# An antibody Fv against a Ruminococcus gnavus DUF2268 protein

The target is a DUF2268 domain-containing putative Zn-dependent protease from Ruminococcus gnavus, possibly one domain of the full protein.

Target sequence: MIYKWPNEYTLSHLHVALAHETNHNVRFQFIKWKNDITLGEMIVNEGLAENFATFLYGEDKAGPWVTKTDIETLNEYIKPIIRDGLNVQGLENLNAYLYGDEMAALQNYPQVGLPYCSGYACGYHLIKHYLQKTGKNIVEATLLPAKEILDATEDFWNE

The site is a largely helical surface, rich in acidic side chains and bordered by loops. The binder is an antibody Fv, with residues numbered sequentially along each chain shown and labelled VH or VL.

Starting design: VH: QVQLVESGGGVVQPGRSLRLSCASSGFTLSKYFMHWVRQPPGKGLEWVAFIGVKGSLKYYSDSVKGRFTISRDNSKNTVYLQMNSLRAEDTALYYCAREDRIVPGVNDLAYWGQGTLVTVSS VL: EIVLTQSPSSLSASVQDRVTITCRASQVIGNLLAWFQQKPGKAPKLLIYAADKLQSGVPSRFRGSGSGTDFTLTISSLQPEDFATYYCQQSAYFPYTFGGGTKVDIK

Predicted complex (target, then binder):
């Protein structure tokens, strides 16, 4: 959805969007996609892709799905809701967690009380936290199972 | 057992200040969003304020914005409402309420205190 | 701010009557609407959340329905303990807002 063409951000930042999608393509050569993917696994996948793109082009190139979410809203409102939903499955049930309630409502999917692209913002900061905490680079992290990343970042949910 | 007990209400003159407290017990306060809701005597419910789990994220109704401040001290299991520049229309029973995550992704005000009365009169 | 308009503002009914209360939002709120019951001298009690989900411990004679902007609370067979004021409340956008209330009195 976020990368649906065209919009002003995507047109002016095509190289960043391509890097994001390239990370997904590389990761899924090593990590098998499954239809019962959890919210936790999905936010890791999206966080890795965005951190890869900003690694290549700078943190000032993070997309609006990250930058529209201020840190107070992330830490005080979004994280508690997403933490409760980390084991949710079913792509229709993940939609509001990832894209926010307005998008989910337009598609008649369940709402969860979340603003615009909360899951993408959460995933970006989760992975940034993981990289800073462990000293691993984004290439190493992209090859890791989501469970390993989630297990190593339990403290993220309390920030 | 979940319990919320409001205190600090009383009679004050317009333009004065009051601070309300909401003492919580039976749960870990730091896990929950907290609210103040008020009800003028004989009238309906009016949402007043919201505070996020760490105490920095705050939202207010337009009627109190700039005059009231919600806060929390998670170590003391207490939520506060500082009410400055009080007006006659602020006269109400003030409730503290906990927003529960009833199931993943569904939240609502499931637990309320009994309220504390604030009367603003000259 | 989202205005919630309840209808009627009051009604009189007898035990075992079917009671219907409506709530209309000034803009789309999806299904993020709750219903509360309040008796004199008491705090509000959550009855219905997410438009149509019954809160634990609430009798099944209470039913919520609707989505988008138009919502209904139905009591299928009114009981003596149901005489109260009922409020709808939206949580889709800050500020949260309540409807004006519907008082259900004994006929």
């Amino acid at each position: 959805m976020i990368y649906k063409w065209p919009n002003e951000y995507t047109l002016s930042h095509l190289h960043v969007a391509l890097a994001h999608e390239t990370n997904h393509n590389v990761r899924f050569q090593f990590i098998k996609w499954k239809n019962d993917i959890t919210l936790g696994e999905m936010i890791v996948n999206e966080g890795l892709a965005e951190n890869f793109a900003t690694f290549l082009y700078g943190e000032d190139k993070a997309g609006p799905w990250v930058t529209k979410t201020d840190i107070e809203t992330l830490n005080e409102y979004i994280k508690p809701i997403i933490r409760d939903g980390l084991n949710v499955q079913g792509l229709e049930n993940l939609n509001a967690y990832l894209y926010g309630d307005e998008m989910a409502a337009l598609q008649n999917y369940p709402q969860v009380g979340l603003p615009y692209c909360s899951g993408y913002a959460c995933g970006y900061h989760l992975i940034k936290h993981y990289l800073q905490k462990t000293g691993k680079n984004i290439v190493e992290a992209t090859l890791l199972p989501a469970k390993e990343i989630l297990d190593a970042t339990e403290d993220f949910w309390n920030e | 057992q979940v319990q919320l007990v409001e205190s600090g209400g009383g009679v004050v003159q317009p333009g004065r200040s009051l601070r309300l407290s909401c003492a919580s017990s039976g749960f870990t306060l730091s896990k929950y969003f907290m609210h103040w809701v008020r009800q003028p005597p004989g009238k309906g419910l009016e949402w007043v304020a919201f505070i996020g789990v760490k105490g920095s994220l705050k939202y207010y109704s337009d009627s109190v914005k700039g005059r009231f401040t919600i806060s929390r001290d998670n170590s003391k299991n207490t939520v506060y409402l500082q009410m400055n520049s009080l007006r006659a229309e602020d006269t109400a029973l003030y409730y503290c309420a906990r927003e529960d995550r009833i199931v993943p992704g569904v939240n609502d005000l499931a637990y309320w205190g009994q309220g504390t009365l604030v009367t603003v009169s000259s | 701010e989202i205005v919630l308009t309840q209808s009627p503002s009051s009604l009189s009914a007898s035990v075992q009557d079917r009671v219907t209360i409506t709530c209309r939002a000034s803009q789309v709120i999806g299904n993020l609407l709750a219903w509360f019951q309040q008796k004199p001298g008491k705090a509000p009690k959550l009855l219905i959340y997410a438009a149509d989900k019954l809160q634990s411990g609430v009798p099944s004679r209470f039913r919520g329905s609707g989505s988008g902007t138009d919502f209904t609370l139905t009591i299928s067979s009114l009981q003596p303990e149901d005489f109260a004021t009922y409020y709808c409340q939206q949580s889709a956008y800050f500020p949260y807002t309540f409807g004006g209330g519907t008082k259900v009195d004994i006929k």

All structures and outcomes here come from a structural model, so they are plausible predictions that no experiment has checked.

At the start, CDR-H2 surrounds target Glu76 with hydrogen bonds. VH Phe33 lies against target Tyr77, Pro80 and Ile81, VH Arg101 forms a salt bridge with target Asp84, and CDR-L1 meets target Gln111. Each mutant is built on and compared with the incumbent, the best design so far.

## CDR-L3 and CDR-H3 along the helical face

The first mutant changes VL phenylalanine 94 to leucine in CDR-L3, and predicted affinity is much lower. The phenylalanine rests against target Tyr77, whereas the mutant cannot be placed on the target with confidence. A branched aliphatic side chain may be a poor substitute for ring-to-ring packing, though there are no new contacts to confirm this. The starting design remains the incumbent.

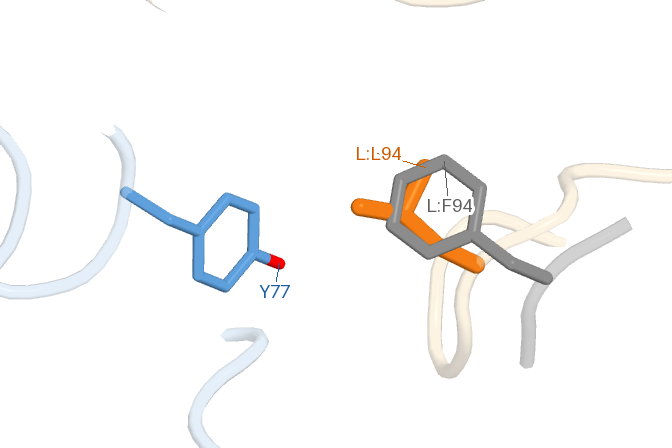
VL phenylalanine 94 to leucine beside target Tyr77, with the old side chain gray, the new one orange and the target's residues blue. Each close-up shows one of several predicted models, with close polar atoms joined by dashes; the text counts only contacts that most of the models share.

Changing VH valine 103 to proline in CDR-H3 brings a predicted gain. The valine has no consistent contact, while the proline lies against target Asp84 and Gly85. VH Arg101 loses its packing against target Asp84, and VH Gly105 its backbone hydrogen bond to target Tyr97. Proline restricts the backbone, so a stiffer loop and the new packing may outweigh these losses. The edit is carried forward.

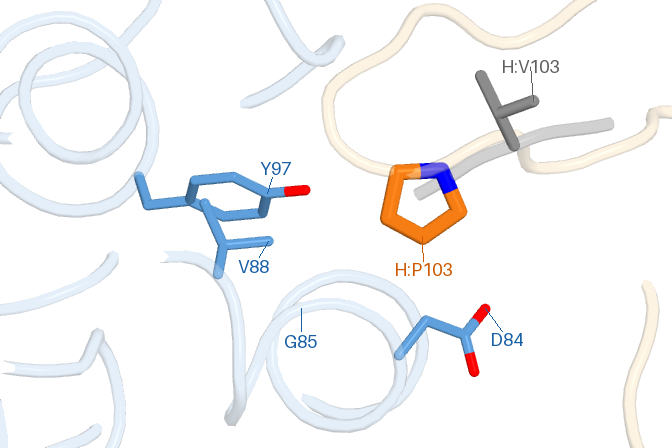
VH valine 103 to proline, with target Asp84, Gly85, Val88 and Tyr97.

## CDR-H1 and CDR-L1 at the rim

With VH lysine 31 to aspartate in CDR-H1, predicted affinity is essentially unchanged. Neither side chain engages the target steadily, which probably explains why reversing the charge matters so little. VH Ser56 loses its packing against target Glu72 at no evident cost. The incumbent stays.

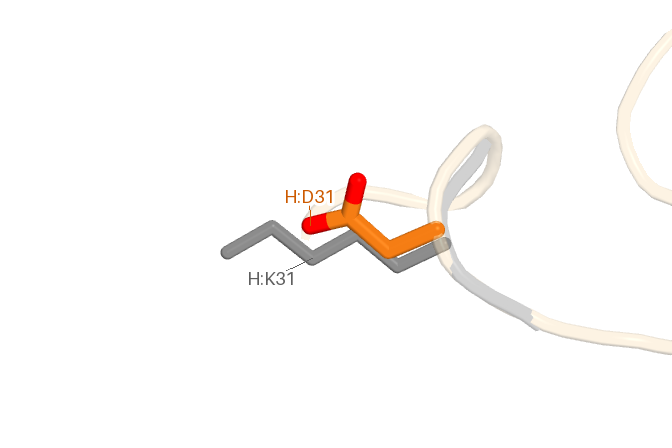
VH lysine 31 to aspartate, with no target residue near enough to draw.

For VL isoleucine 29 to tyrosine in CDR-L1, predicted affinity is higher. Both residues only graze target Gln111. Elsewhere, VH Pro104 gains packing against target Tyr97, and VH Ser56 loses its packing against target Glu72. The local contacts do not explain the result, so the effect may be indirect. This mutant becomes the incumbent.

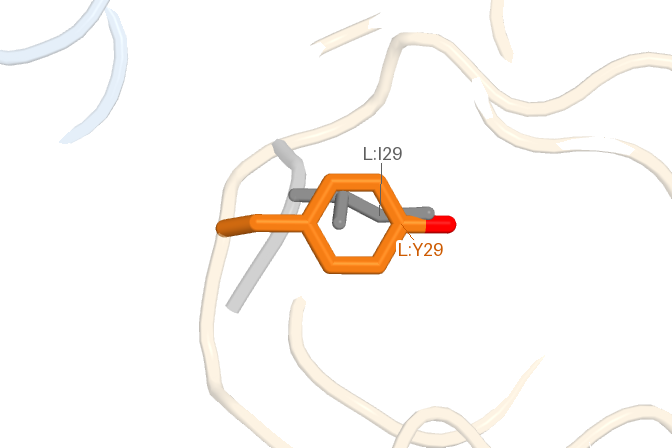
VL isoleucine 29 to tyrosine, with no target residue within drawing range.

## CDR-H3 between the helices and the target loop

The next mutant combines VH lysine 31 to aspartate with two CDR-H3 edits, VH valine 106 to threonine and VH aspartate 108 to threonine. The result is a predicted gain, and all three are carried forward. None of the new residues holds a steady contact, and the valine's packing against target Val112 disappears.

The neighbours shift, however. VH Asn107 now hydrogen-bonds to the backbone of target Val112, VH Ile102 meets target Asp84, and VH Arg101 meets target Pro80. Meanwhile VH Pro103 gives up its packing against target Asp84 and Gly85, as does VH Pro104 against target Val88. The loop seems to settle differently, but no single edit can take the credit.

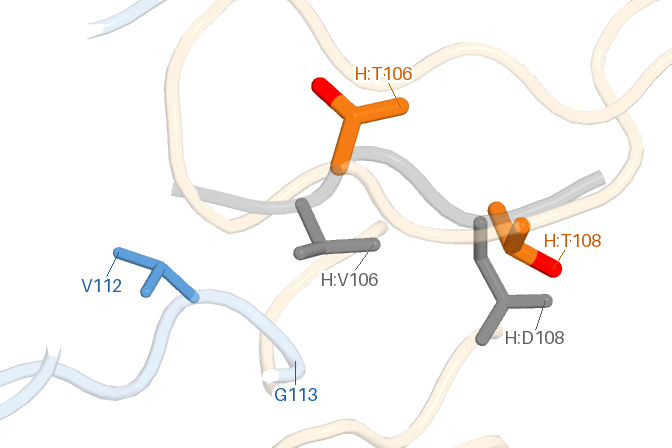
VH valine 106 to threonine and VH aspartate 108 to threonine, with target Val112 and Gly113.

Together, VH proline 104 to tyrosine, VH glycine 105 to leucine and, in CDR-L3, VL alanine 92 to lysine give a large predicted loss. Where the proline only brushes target Tyr97 and Val112, the tyrosine packs against both, along with target Asn93 and Pro110, and hydrogen-bonds to the Asn93 backbone. The leucine loses the glycine's faint contact with target Gln111 and Val112. The lysine, unlike the alanine, just reaches target Asp101, Glu102 and Gln111.

Other contacts appear, including hydrogen bonds to target Glu72 and Pro80. Yet VH Asn107 loses its bond to target Val112, VH Ile102 its packing against target Asp84, and VH Arg101 its packing against target Ile81. Bulkier residues may distort the loop, although the edits cannot be separated here.

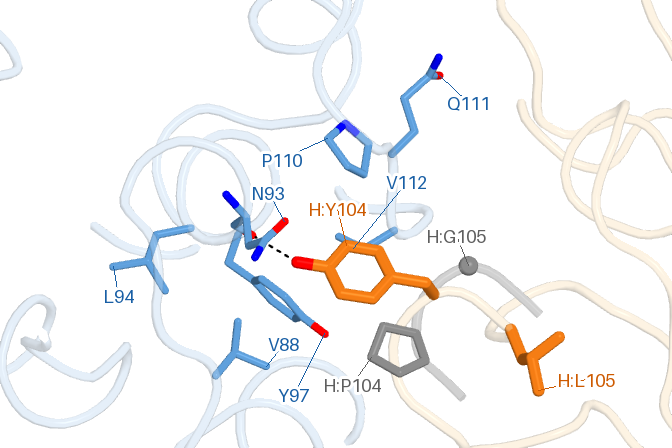
VH proline 104 to tyrosine and VH glycine 105 to leucine, with target residues including Asn93, Tyr97, Pro110 and Val112.

Predicted affinity is much lower after VH isoleucine 102 to glycine. The isoleucine's packing against target Asp84 gives way to glancing contact with target Asp84 and Tyr97. VH Pro104 gains packing against target Val112, and VH Gly105 a backbone-to-backbone hydrogen bond with target Gln111, but these do not compensate. Glycine both removes a side chain and frees the backbone, and the added freedom may be costly. The incumbent stands.

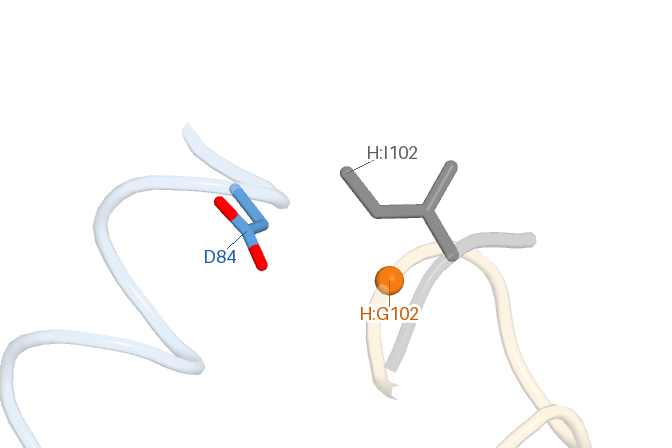
VH isoleucine 102 to glycine beside target Asp84.

VH proline 104 to glutamate produces a large predicted loss and is dropped. Light contact with target Tyr97 and Val112 becomes equally light contact with target Gln111 and Val112. VH Ile102 loses its packing against target Asp84, and VH Asn107 its bond to target Val112. Both also vanish in the mutant with tyrosine here, suggesting that the proline positions its neighbours. A negative charge near this acidic surface may add to the cost.

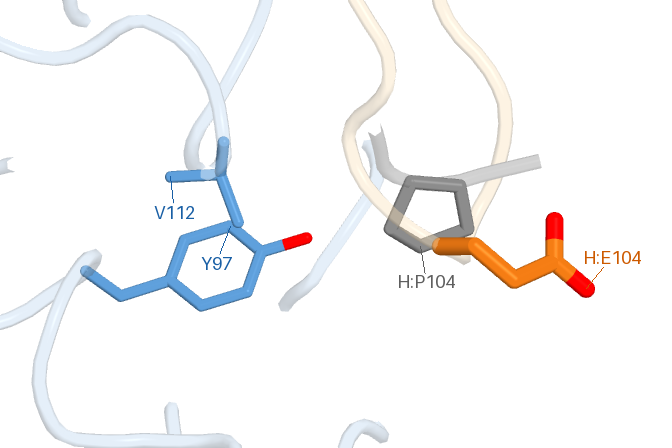
VH proline 104 to glutamate, with target Tyr97 and Val112.

## Polar contacts across VH and VL

In CDR-H2, VH glycine 52 to serine lowers predicted affinity. The glycine scarcely reaches target Glu76, while the serine packs against it and forms a hydrogen bond. In exchange, VH Val53 and Leu57 lose their backbone bonds to that glutamate, and VH Leu57 shifts its packing to target Thr73. The added side chain apparently disturbs a network worth more than its own bond. The glycine stays.

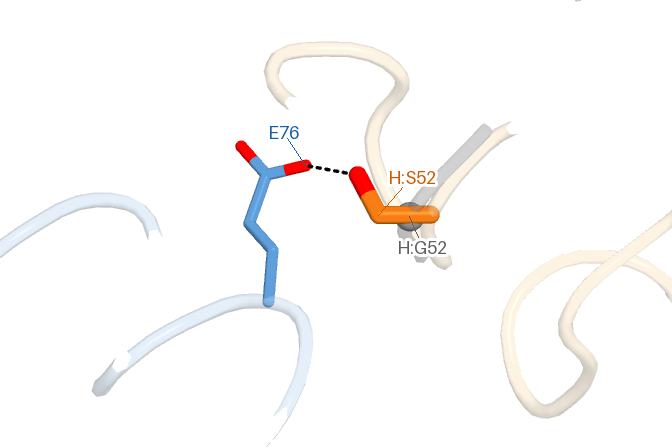
VH glycine 52 to serine beside target Glu76.

Editing VL asparagine 31 to glycine in CDR-L1 leaves predicted affinity about level. A backbone hydrogen bond to target Gln111 fades to a marginal contact, which suggests that the bond contributes little. The incumbent keeps its asparagine.

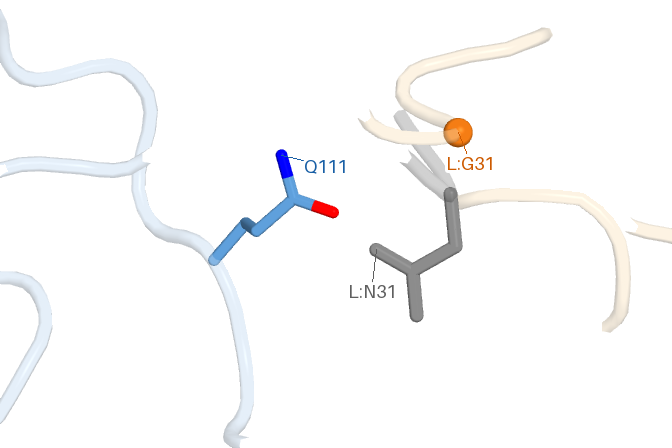
VL asparagine 31 to glycine beside target Gln111.

A mutant carrying VH aspartate 100 to glycine, VH isoleucine 102 to glycine and VL alanine 92 to lysine has far lower predicted affinity. VH position 100 has no steady contact before or after, and VH position 102 keeps only a trace of its contact with target Asp84. The lysine gains packing against target Asp101. However, VH Arg101 loses its packing against target Pro80 and Ile81, and VH Asn107 its bond to target Val112. Glycine at VH 102 is damaging alone and could account for this, leaving the other edits' effects unknown. None is kept.

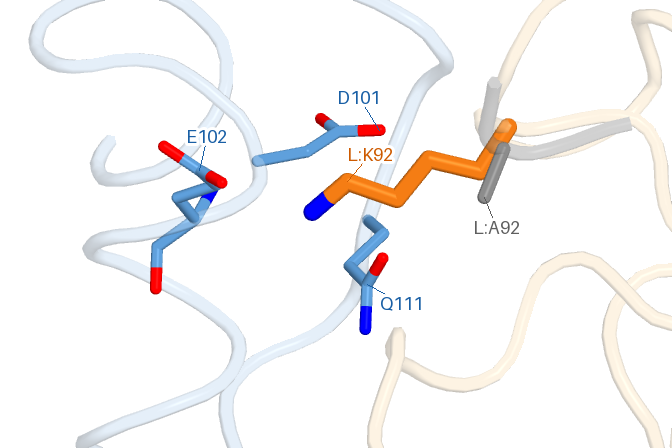
VL alanine 92 to lysine, with target Asp101, Glu102 and Gln111.

## CDR-H2 and CDR-H3 at the acidic side chains

VH serine 56 to threonine in CDR-H2 makes no clear difference to predicted affinity. The threonine loses packing against target Glu72 but retains the hydrogen bonds to target Glu72 and Glu76, including the backbone bond to Glu76. Either small hydroxyl side chain seems to serve. The serine remains.

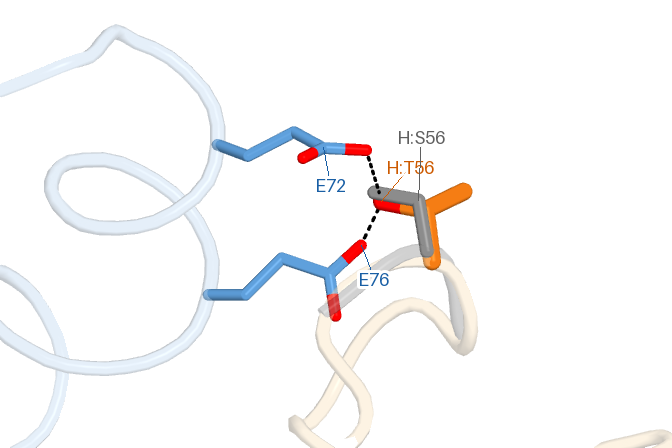
VH serine 56 to threonine, with target Glu72 and Glu76.

With VH isoleucine 102 to serine, predicted affinity holds roughly steady, and the incumbent is unchanged. The serine has no persistent target contact, so the isoleucine's packing against target Asp84 appears dispensable. The predicted loss with glycine therefore more likely reflects backbone flexibility than a missing contact.

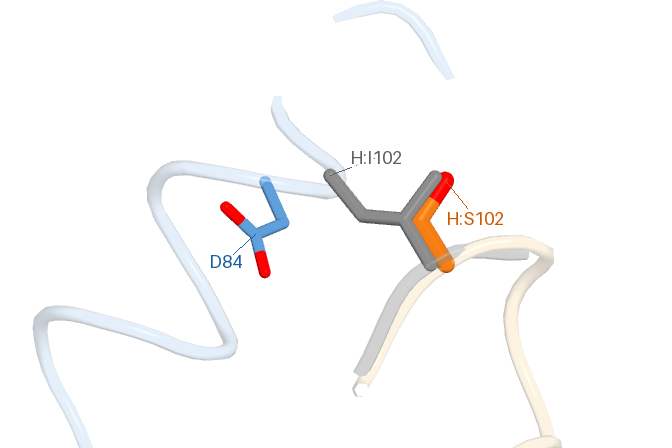
VH isoleucine 102 to serine beside target Asp84.

Combining VH phenylalanine 50 to serine, VH serine 56 to arginine and VH leucine 57 to isoleucine in CDR-H2 leads to a large predicted loss. In the incumbent, these positions supply packing against target Tyr77 and hydrogen bonds to target Glu72 and Glu76. The mutant has no reliable modelled placement. Removing the ring or crowding the loop could be responsible, but no edit is isolated. All three are discarded.

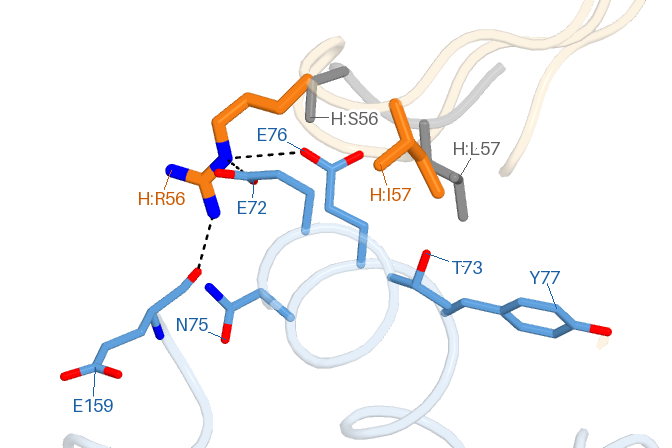
VH serine 56 to arginine and VH leucine 57 to isoleucine, with target residues including Glu72, Glu76 and Tyr77.

## The whole interface

The best design carries VH Asp31, Pro103, Thr106 and Thr108, together with VL Tyr29. Its predicted affinity is much higher than that of the starting design, and its interface is modelled with confidence.

Final design: VH: QVQLVESGGGVVQPGRSLRLSCASSGFTLSDYFMHWVRQPPGKGLEWVAFIGVKGSLKYYSDSVKGRFTISRDNSKNTVYLQMNSLRAEDTALYYCAREDRIPPGTNTLAYWGQGTLVTVSS VL: EIVLTQSPSSLSASVQDRVTITCRASQVYGNLLAWFQQKPGKAPKLLIYAADKLQSGVPSRFRGSGSGTDFTLTISSLQPEDFATYYCQQSAYFPYTFGGGTKVDIK

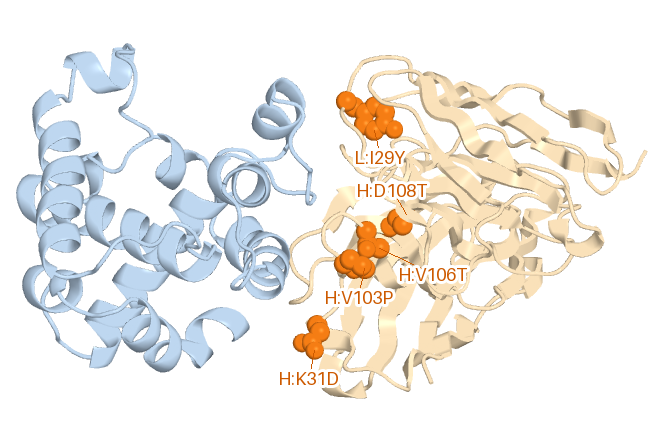
The final complex, with the target pale blue, the binder pale orange and side chains that differ from the start as orange spheres.

The predictions favor a binder that wraps target Glu76 in the backbone of VH residues 53 to 57, with glycine at VH 52 and serine or threonine at VH 56. The aromatic rings of VH Phe33 and Phe50 cover target Tyr77, and VH Arg101 supplies a positive partner for target Asp84. On the flank, VH Asn107 hydrogen-bonds to the backbone of target Val112 and VL Tyr93 to target Glu102, while VL Leu32 rests against target Gln111. Phenylalanine is favored over leucine at VL 94, although its packing is not among the final contacts.

In CDR-H3, the predictions favor proline at VH 103 and 104 and either isoleucine or serine at VH 102, probably because they preserve the loop's shape. They argue against glycine at VH 102, against replacing VH Pro104, and against new side-chain contacts that cost the backbone hydrogen bonds around target Glu76 or Val112.